Designing a minibinder against SUS1

The target was the transcription and mRNA export factor SUS1 from Agaricales: MPSQDPQALYAQLRRRLIETGEWDQIRGVLAARLNESGWIDDIKNRSKERAREMDSPSFQALYDEIRPHAHNSIPLAVKKEMNTVIRQHLDKNLAS

The starting design was an 81-residue minibinder: GRIRVRFRFRDEDGRERERIFEADEDDPNLLEKAVSFASRYAIPSPEDEEFALVLASLAQEMGLSPESVVAQALNVFAGAQ

The site lay almost entirely on the target's helices. It included hydrophobic residues such as L30, L34, I43, F59 and Y63, and basic ones such as R14, R27, K44 and R67. The binder laid its second helix along this surface, flanked by its first and third helices and a loop.

All structures and binding outcomes here came from prediction, and none was measured. Each round made one or two replacements in the best design so far, called the parent, which changed only when a variant improved on it.

Round 1. Q72M replaced a third-helix glutamine that rested on target F59 and hydrogen-bonded to its backbone. The model said this greatly weakened the interface. No reliable pose emerged, perhaps because methionine, though similar in length, lacks the polar amide.

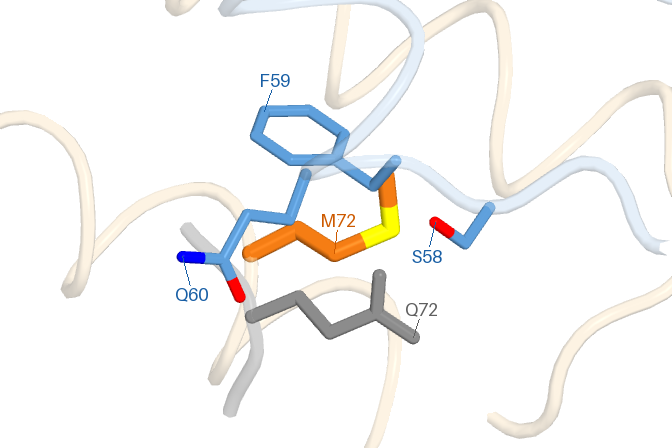
Q72M laid onto the parent's pose near target S58, F59 and Q60, with the old side chain gray, the new one orange and target residues blue. Throughout, dashed lines are the polar contacts of just the one model drawn; the description keeps to bonds found in a majority of the models.

Round 2. F77Q changed a third-helix residue with no steady target contact. The binder with F77Q was predicted to fall far short of the parent and could not be placed confidently. Contacts did not explain this, though the phenylalanine may have supported the binder's own fold.

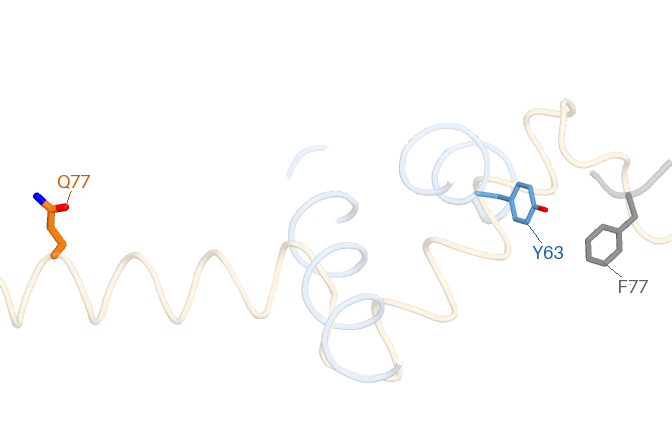
F77Q laid onto the parent's pose near target Y63.

Round 3. E50K and V76W came together. In the second helix, E50 lay against target R27, L30, A31 and L34; in the third, V76 touched target F59, Q60 and Y63. The variant behaved in the model as a badly compromised binder, with no dependable pose. Lysine beside target R27 or the bulk of tryptophan could have been responsible.

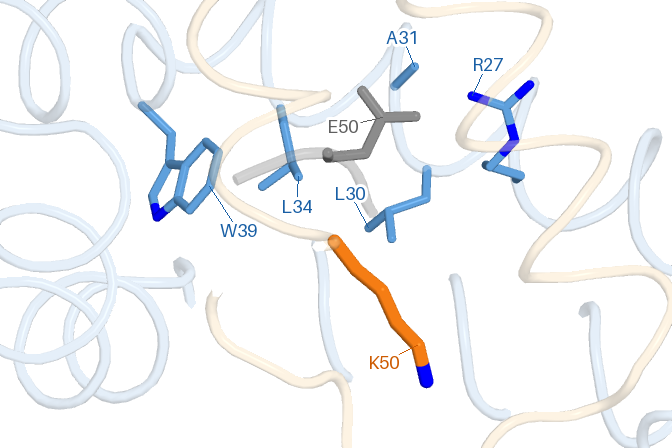
E50K laid onto the parent's pose among target R27, L30, A31, L34 and W39.

Round 4. S45W replaced a loop serine that grazed target H71. With it, predicted affinity fell sharply, and the complex became uncertain. The turn into the second helix may have had no room for so large a ring.

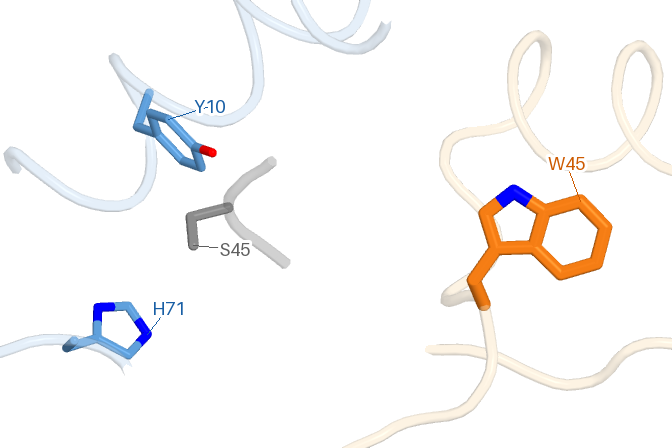
S45W laid onto the parent's pose near target Y10 and H71.

Round 5. N29D changed a loop residue with no steady target contact, while E50M replaced the glutamate against target R27, L30, A31 and L34. The model said the pair greatly strengthened the interface, and this became the parent. M50 kept those neighbours and reached target W39, although binder S39 and A42 lost backbone hydrogen bonds to target R14. Methionine plausibly suited this mostly hydrophobic patch better than a charge, but D29, still without steady contact, could also have contributed.

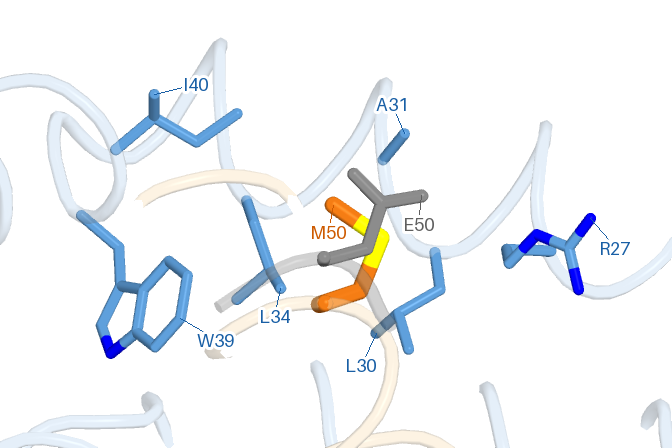
E50M among target R27, L30, A31, L34, W39 and I40.

Round 6. Q72M returned in the new parent, where glutamine still touched target F59 and bonded to its backbone. The binder with Q72M was predicted to underperform by a wide margin. Its pose was again unresolved, suggesting that gains elsewhere could not cover for the missing amide.

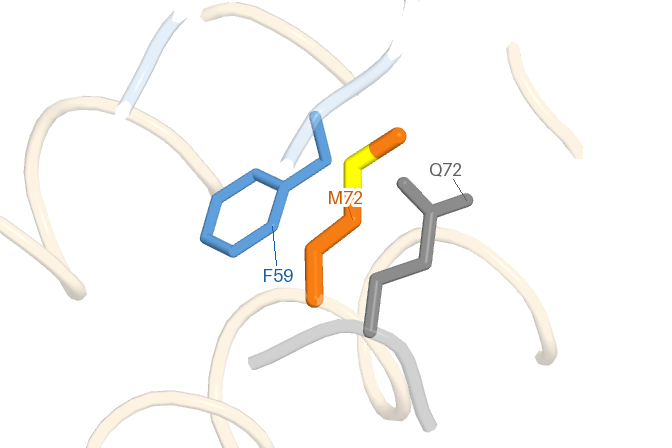
Q72M beside target F59.

Round 7. A56D and E61V altered the second helix, where A56 brushed target F59 and E61 formed salt bridges with target K44 and K48. The variant was modelled as a severely compromised binder and found no convincing pose. Either a charge beside the aromatic ring or the loss of the lysines' partner might explain it.

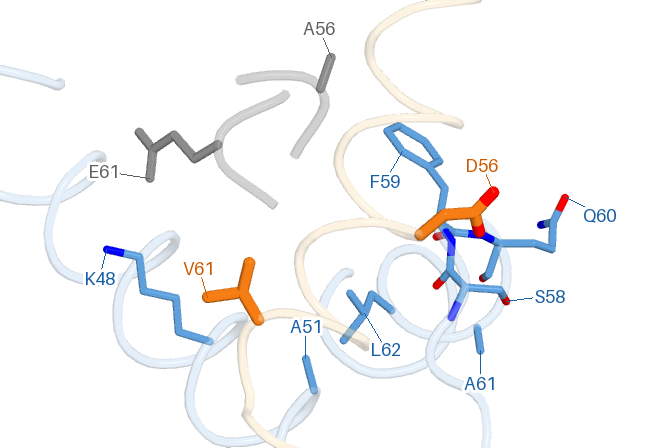
E61V and A56D laid onto the parent's pose near target K48, F59 and L62.

Round 8. R40E reversed the charge of a first-helix residue resting on target I18. Expected affinity dropped steeply. E40 made no steady contact, and binder M50 lost target R27. Arginine's long aliphatic stem probably covered the isoleucine in a way glutamate could not.

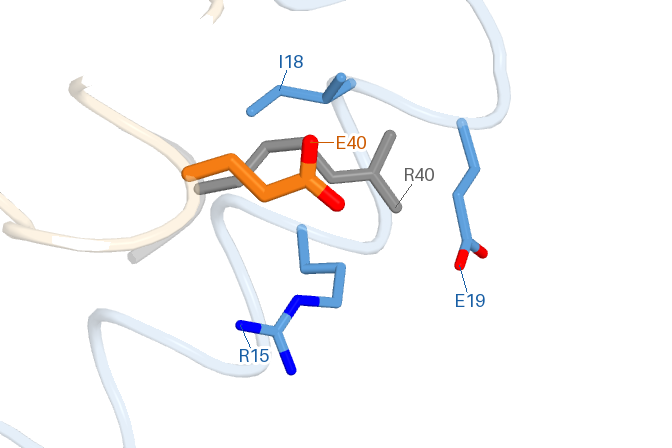
R40E near target R15, I18 and E19.

Round 9. D48E and E49M changed adjacent second-helix acids. D48 hydrogen-bonded to target Y63 and H71 and paired with R67; E49 paired with target R14 and R27, and both touched and hydrogen-bonded to W23. The model said the interface was much weaker, with no trustworthy pose. Lengthening one acid or removing the other presumably upset these polar networks.

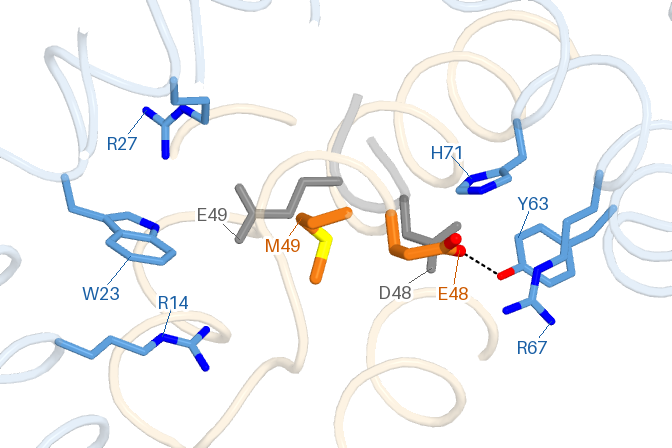
D48E and E49M among target R14, W23, R27, Y63, R67 and H71.

Round 10. S39E replaced a first-helix serine hydrogen-bonded to target R14. The binder with S39E trailed the parent badly in the prediction and could not be reliably positioned. Although an acid might complement arginine, glutamate was possibly too long here, or too near target D24.

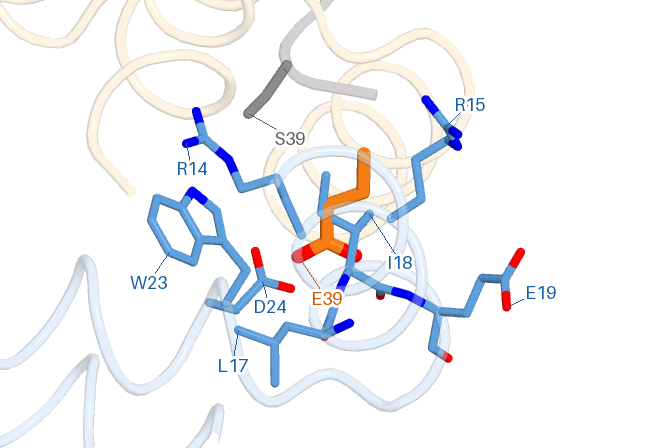
S39E laid onto the parent's pose near target R14, I18, W23 and D24.

Round 11. L55Y enlarged a second-helix residue seated against target F59, L62 and Y63. The variant behaved as a far poorer binder in the model. Y55 left F59, reached target I43 and S47, and hydrogen-bonded to S47 and the L62 backbone. Other binder residues gained packing, but P44 lost its bond to target R14, D48 its bond to Y63, and L58 its contact with S47. The larger ring seemed to disturb the surrounding fit.

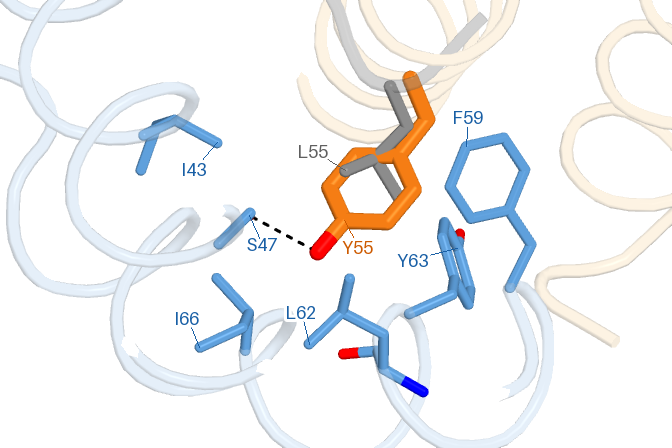
L55Y among target I43, S47, F59, L62, Y63 and I66.

Round 12. V35A trimmed a first-helix residue that lightly touched target R27. Predicted affinity fell a long way. Alanine kept the faint contact, but binder M50 lost target R27 and binder N75 lost its hydrogen bond to target Q60. Valine may have braced the binder's helices.

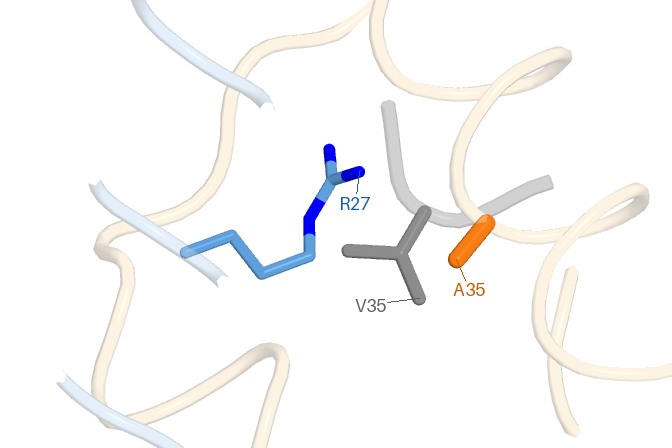
V35A beside target R27.

Round 13. P44A replaced a loop proline whose backbone hydrogen-bonded to target R14. The model said this strengthened the interface, and it was carried forward. A44 kept the bond and binder S39 regained its backbone bond to R14. Binder S36 bonded to target D24 and A56 settled on target F59, while binder I43 left target Y10. A more flexible loop perhaps allowed better seating.

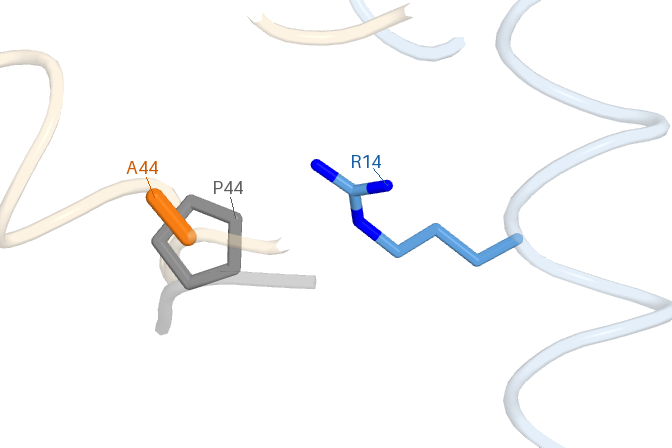
P44A beside target R14.

Round 14. E47L replaced a second-helix glutamate lying against target I74. The binder with E47L was predicted to do much worse than the parent, and its placement was uncertain. Contacts offered no explanation, since leucine would seem to suit an isoleucine neighbour.

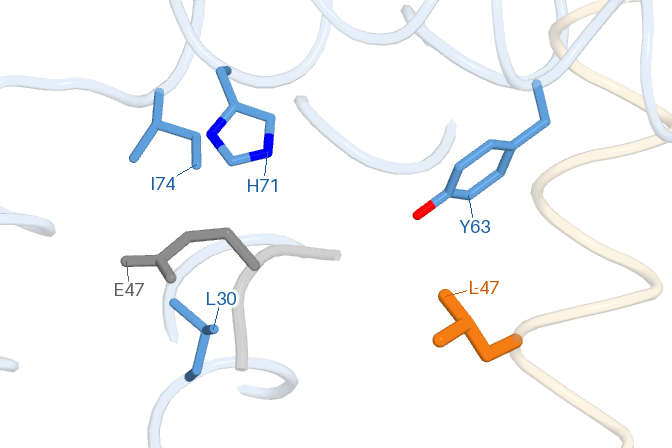
E47L laid onto the parent's pose near target L30, Y63, H71 and I74.

Round 15. E49Q neutralized the acid engaging target R14, W23 and R27, while V76L enlarged the residue on target F59, Q60 and Y63. The variant was modelled as a heavily compromised binder. Q49 retained only R27, through packing and a hydrogen bond, and both L76 and binder L55 lost F59. The missing salt bridges were a likely cost, though neither replacement was tested alone.

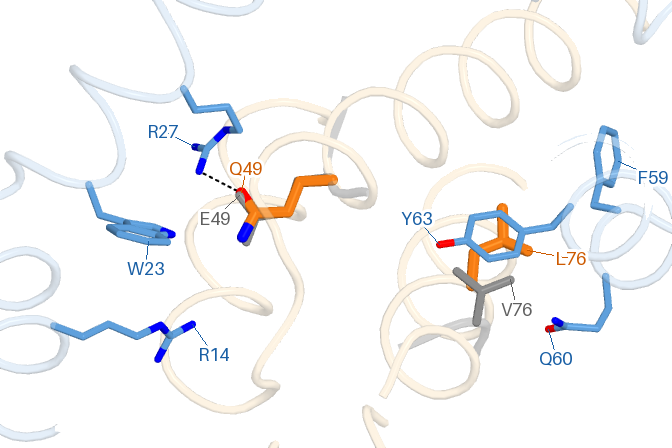
E49Q and V76L near target R14, W23, R27, F59, Q60 and Y63.

Round 16. Q72V shortened the glutamine, which in this parent only rested on target F59. Expected affinity fell, though less steeply than with methionine. V72 still touched F59, but amid other shifts binder A44 lost its bond to target R14 and binder L55 lost target L62. Both nonpolar substitutes thus pointed to a preference for glutamine, which its hydrogen bond alone did not explain.

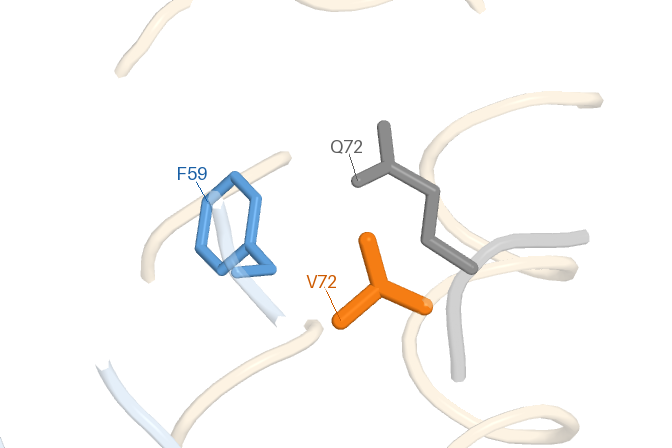
Q72V beside target F59.

Round 17. V76R put a long, charged side chain where valine met target F59, Q60 and Y63. The model said this weakened the interface. R76 kept F59 and Y63 and formed a salt bridge with target D64, but it left Q60, and binder A56 lost F59. The new ion pair apparently did not repay the loss of valine's compact fit.

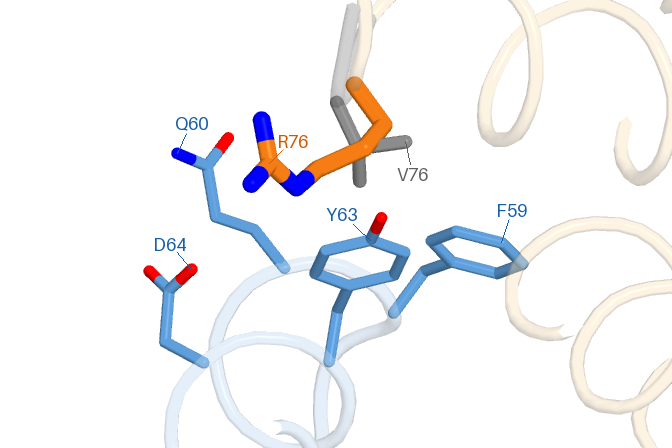
V76R among target F59, Q60, Y63 and D64.

Round 18. A73T changed a third-helix alanine at the fringe of target F59. The binder with A73T was predicted to outbind the parent and took its place. T73 remained a marginal contact, and the only new feature was binder E32 approaching the like-charged target D24, so the contacts left the gain unexplained.

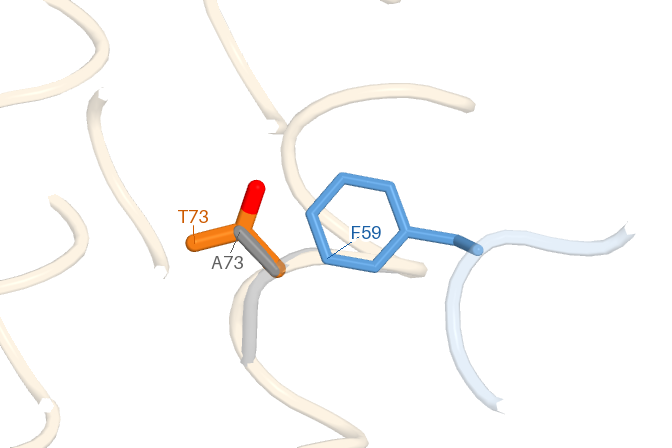
A73T beside target F59.

Round 19. E32Y replaced that first-helix glutamate, which lay near target D24 and formed a salt bridge with target R27. The variant behaved as a poorer binder in the model. Y32 rested on D24 and hydrogen-bonded to its backbone but gave up R27. The salt bridge was probably worth more than relief from the repulsion.

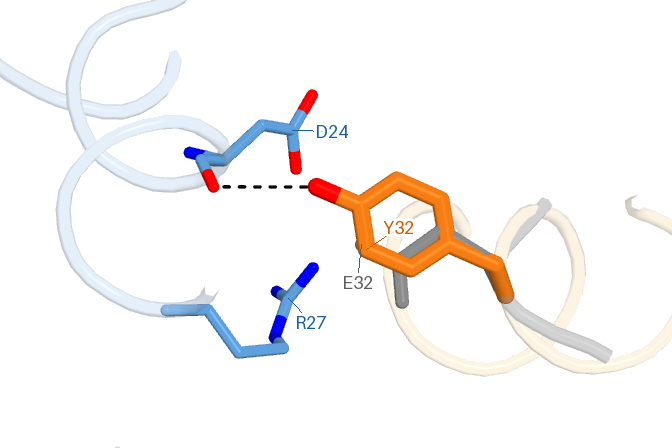
E32Y near target D24 and R27.

The best design came from round 18 and carried N29D, P44A, E50M and A73T. It had a confidently modelled interface and was predicted to bind far better than the start: GRIRVRFRFRDEDGRERERIFEADEDDPDLLEKAVSFASRYAIASPEDEMFALVLASLAQEMGLSPESVVAQTLNVFAGAQ

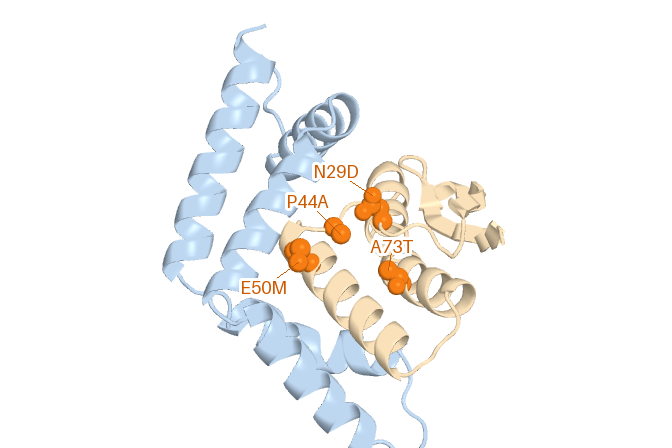
The whole final complex, with the target pale blue, the binder pale orange and side chains that differ from the start as orange spheres.

The predictions favored a hydrophobic second-helix face of well-fitted side chains: M50 against target L30, L34 and W39, and L55 against target F59, L62 and Y63. Binder F51, V54 and L58 completed this face but were never varied. Around target F59, the model preferred glutamine at 72, threonine at 73 and a compact valine at 76.

The favored design also met the target's basic residues with acids: E32 at R27, E49 at R14 and R27, D48 at R67, and E61 at K44, although the last three acids were changed only in paired replacements. Serine at 39 and alanine at 44 suited backbone bonding to target R14. The predictions argued against larger side chains at binder 39, 45 and 55, against trading salt bridges for packing, and against treating V35, R40, E47 or F77 as free to change because they touched the target so little.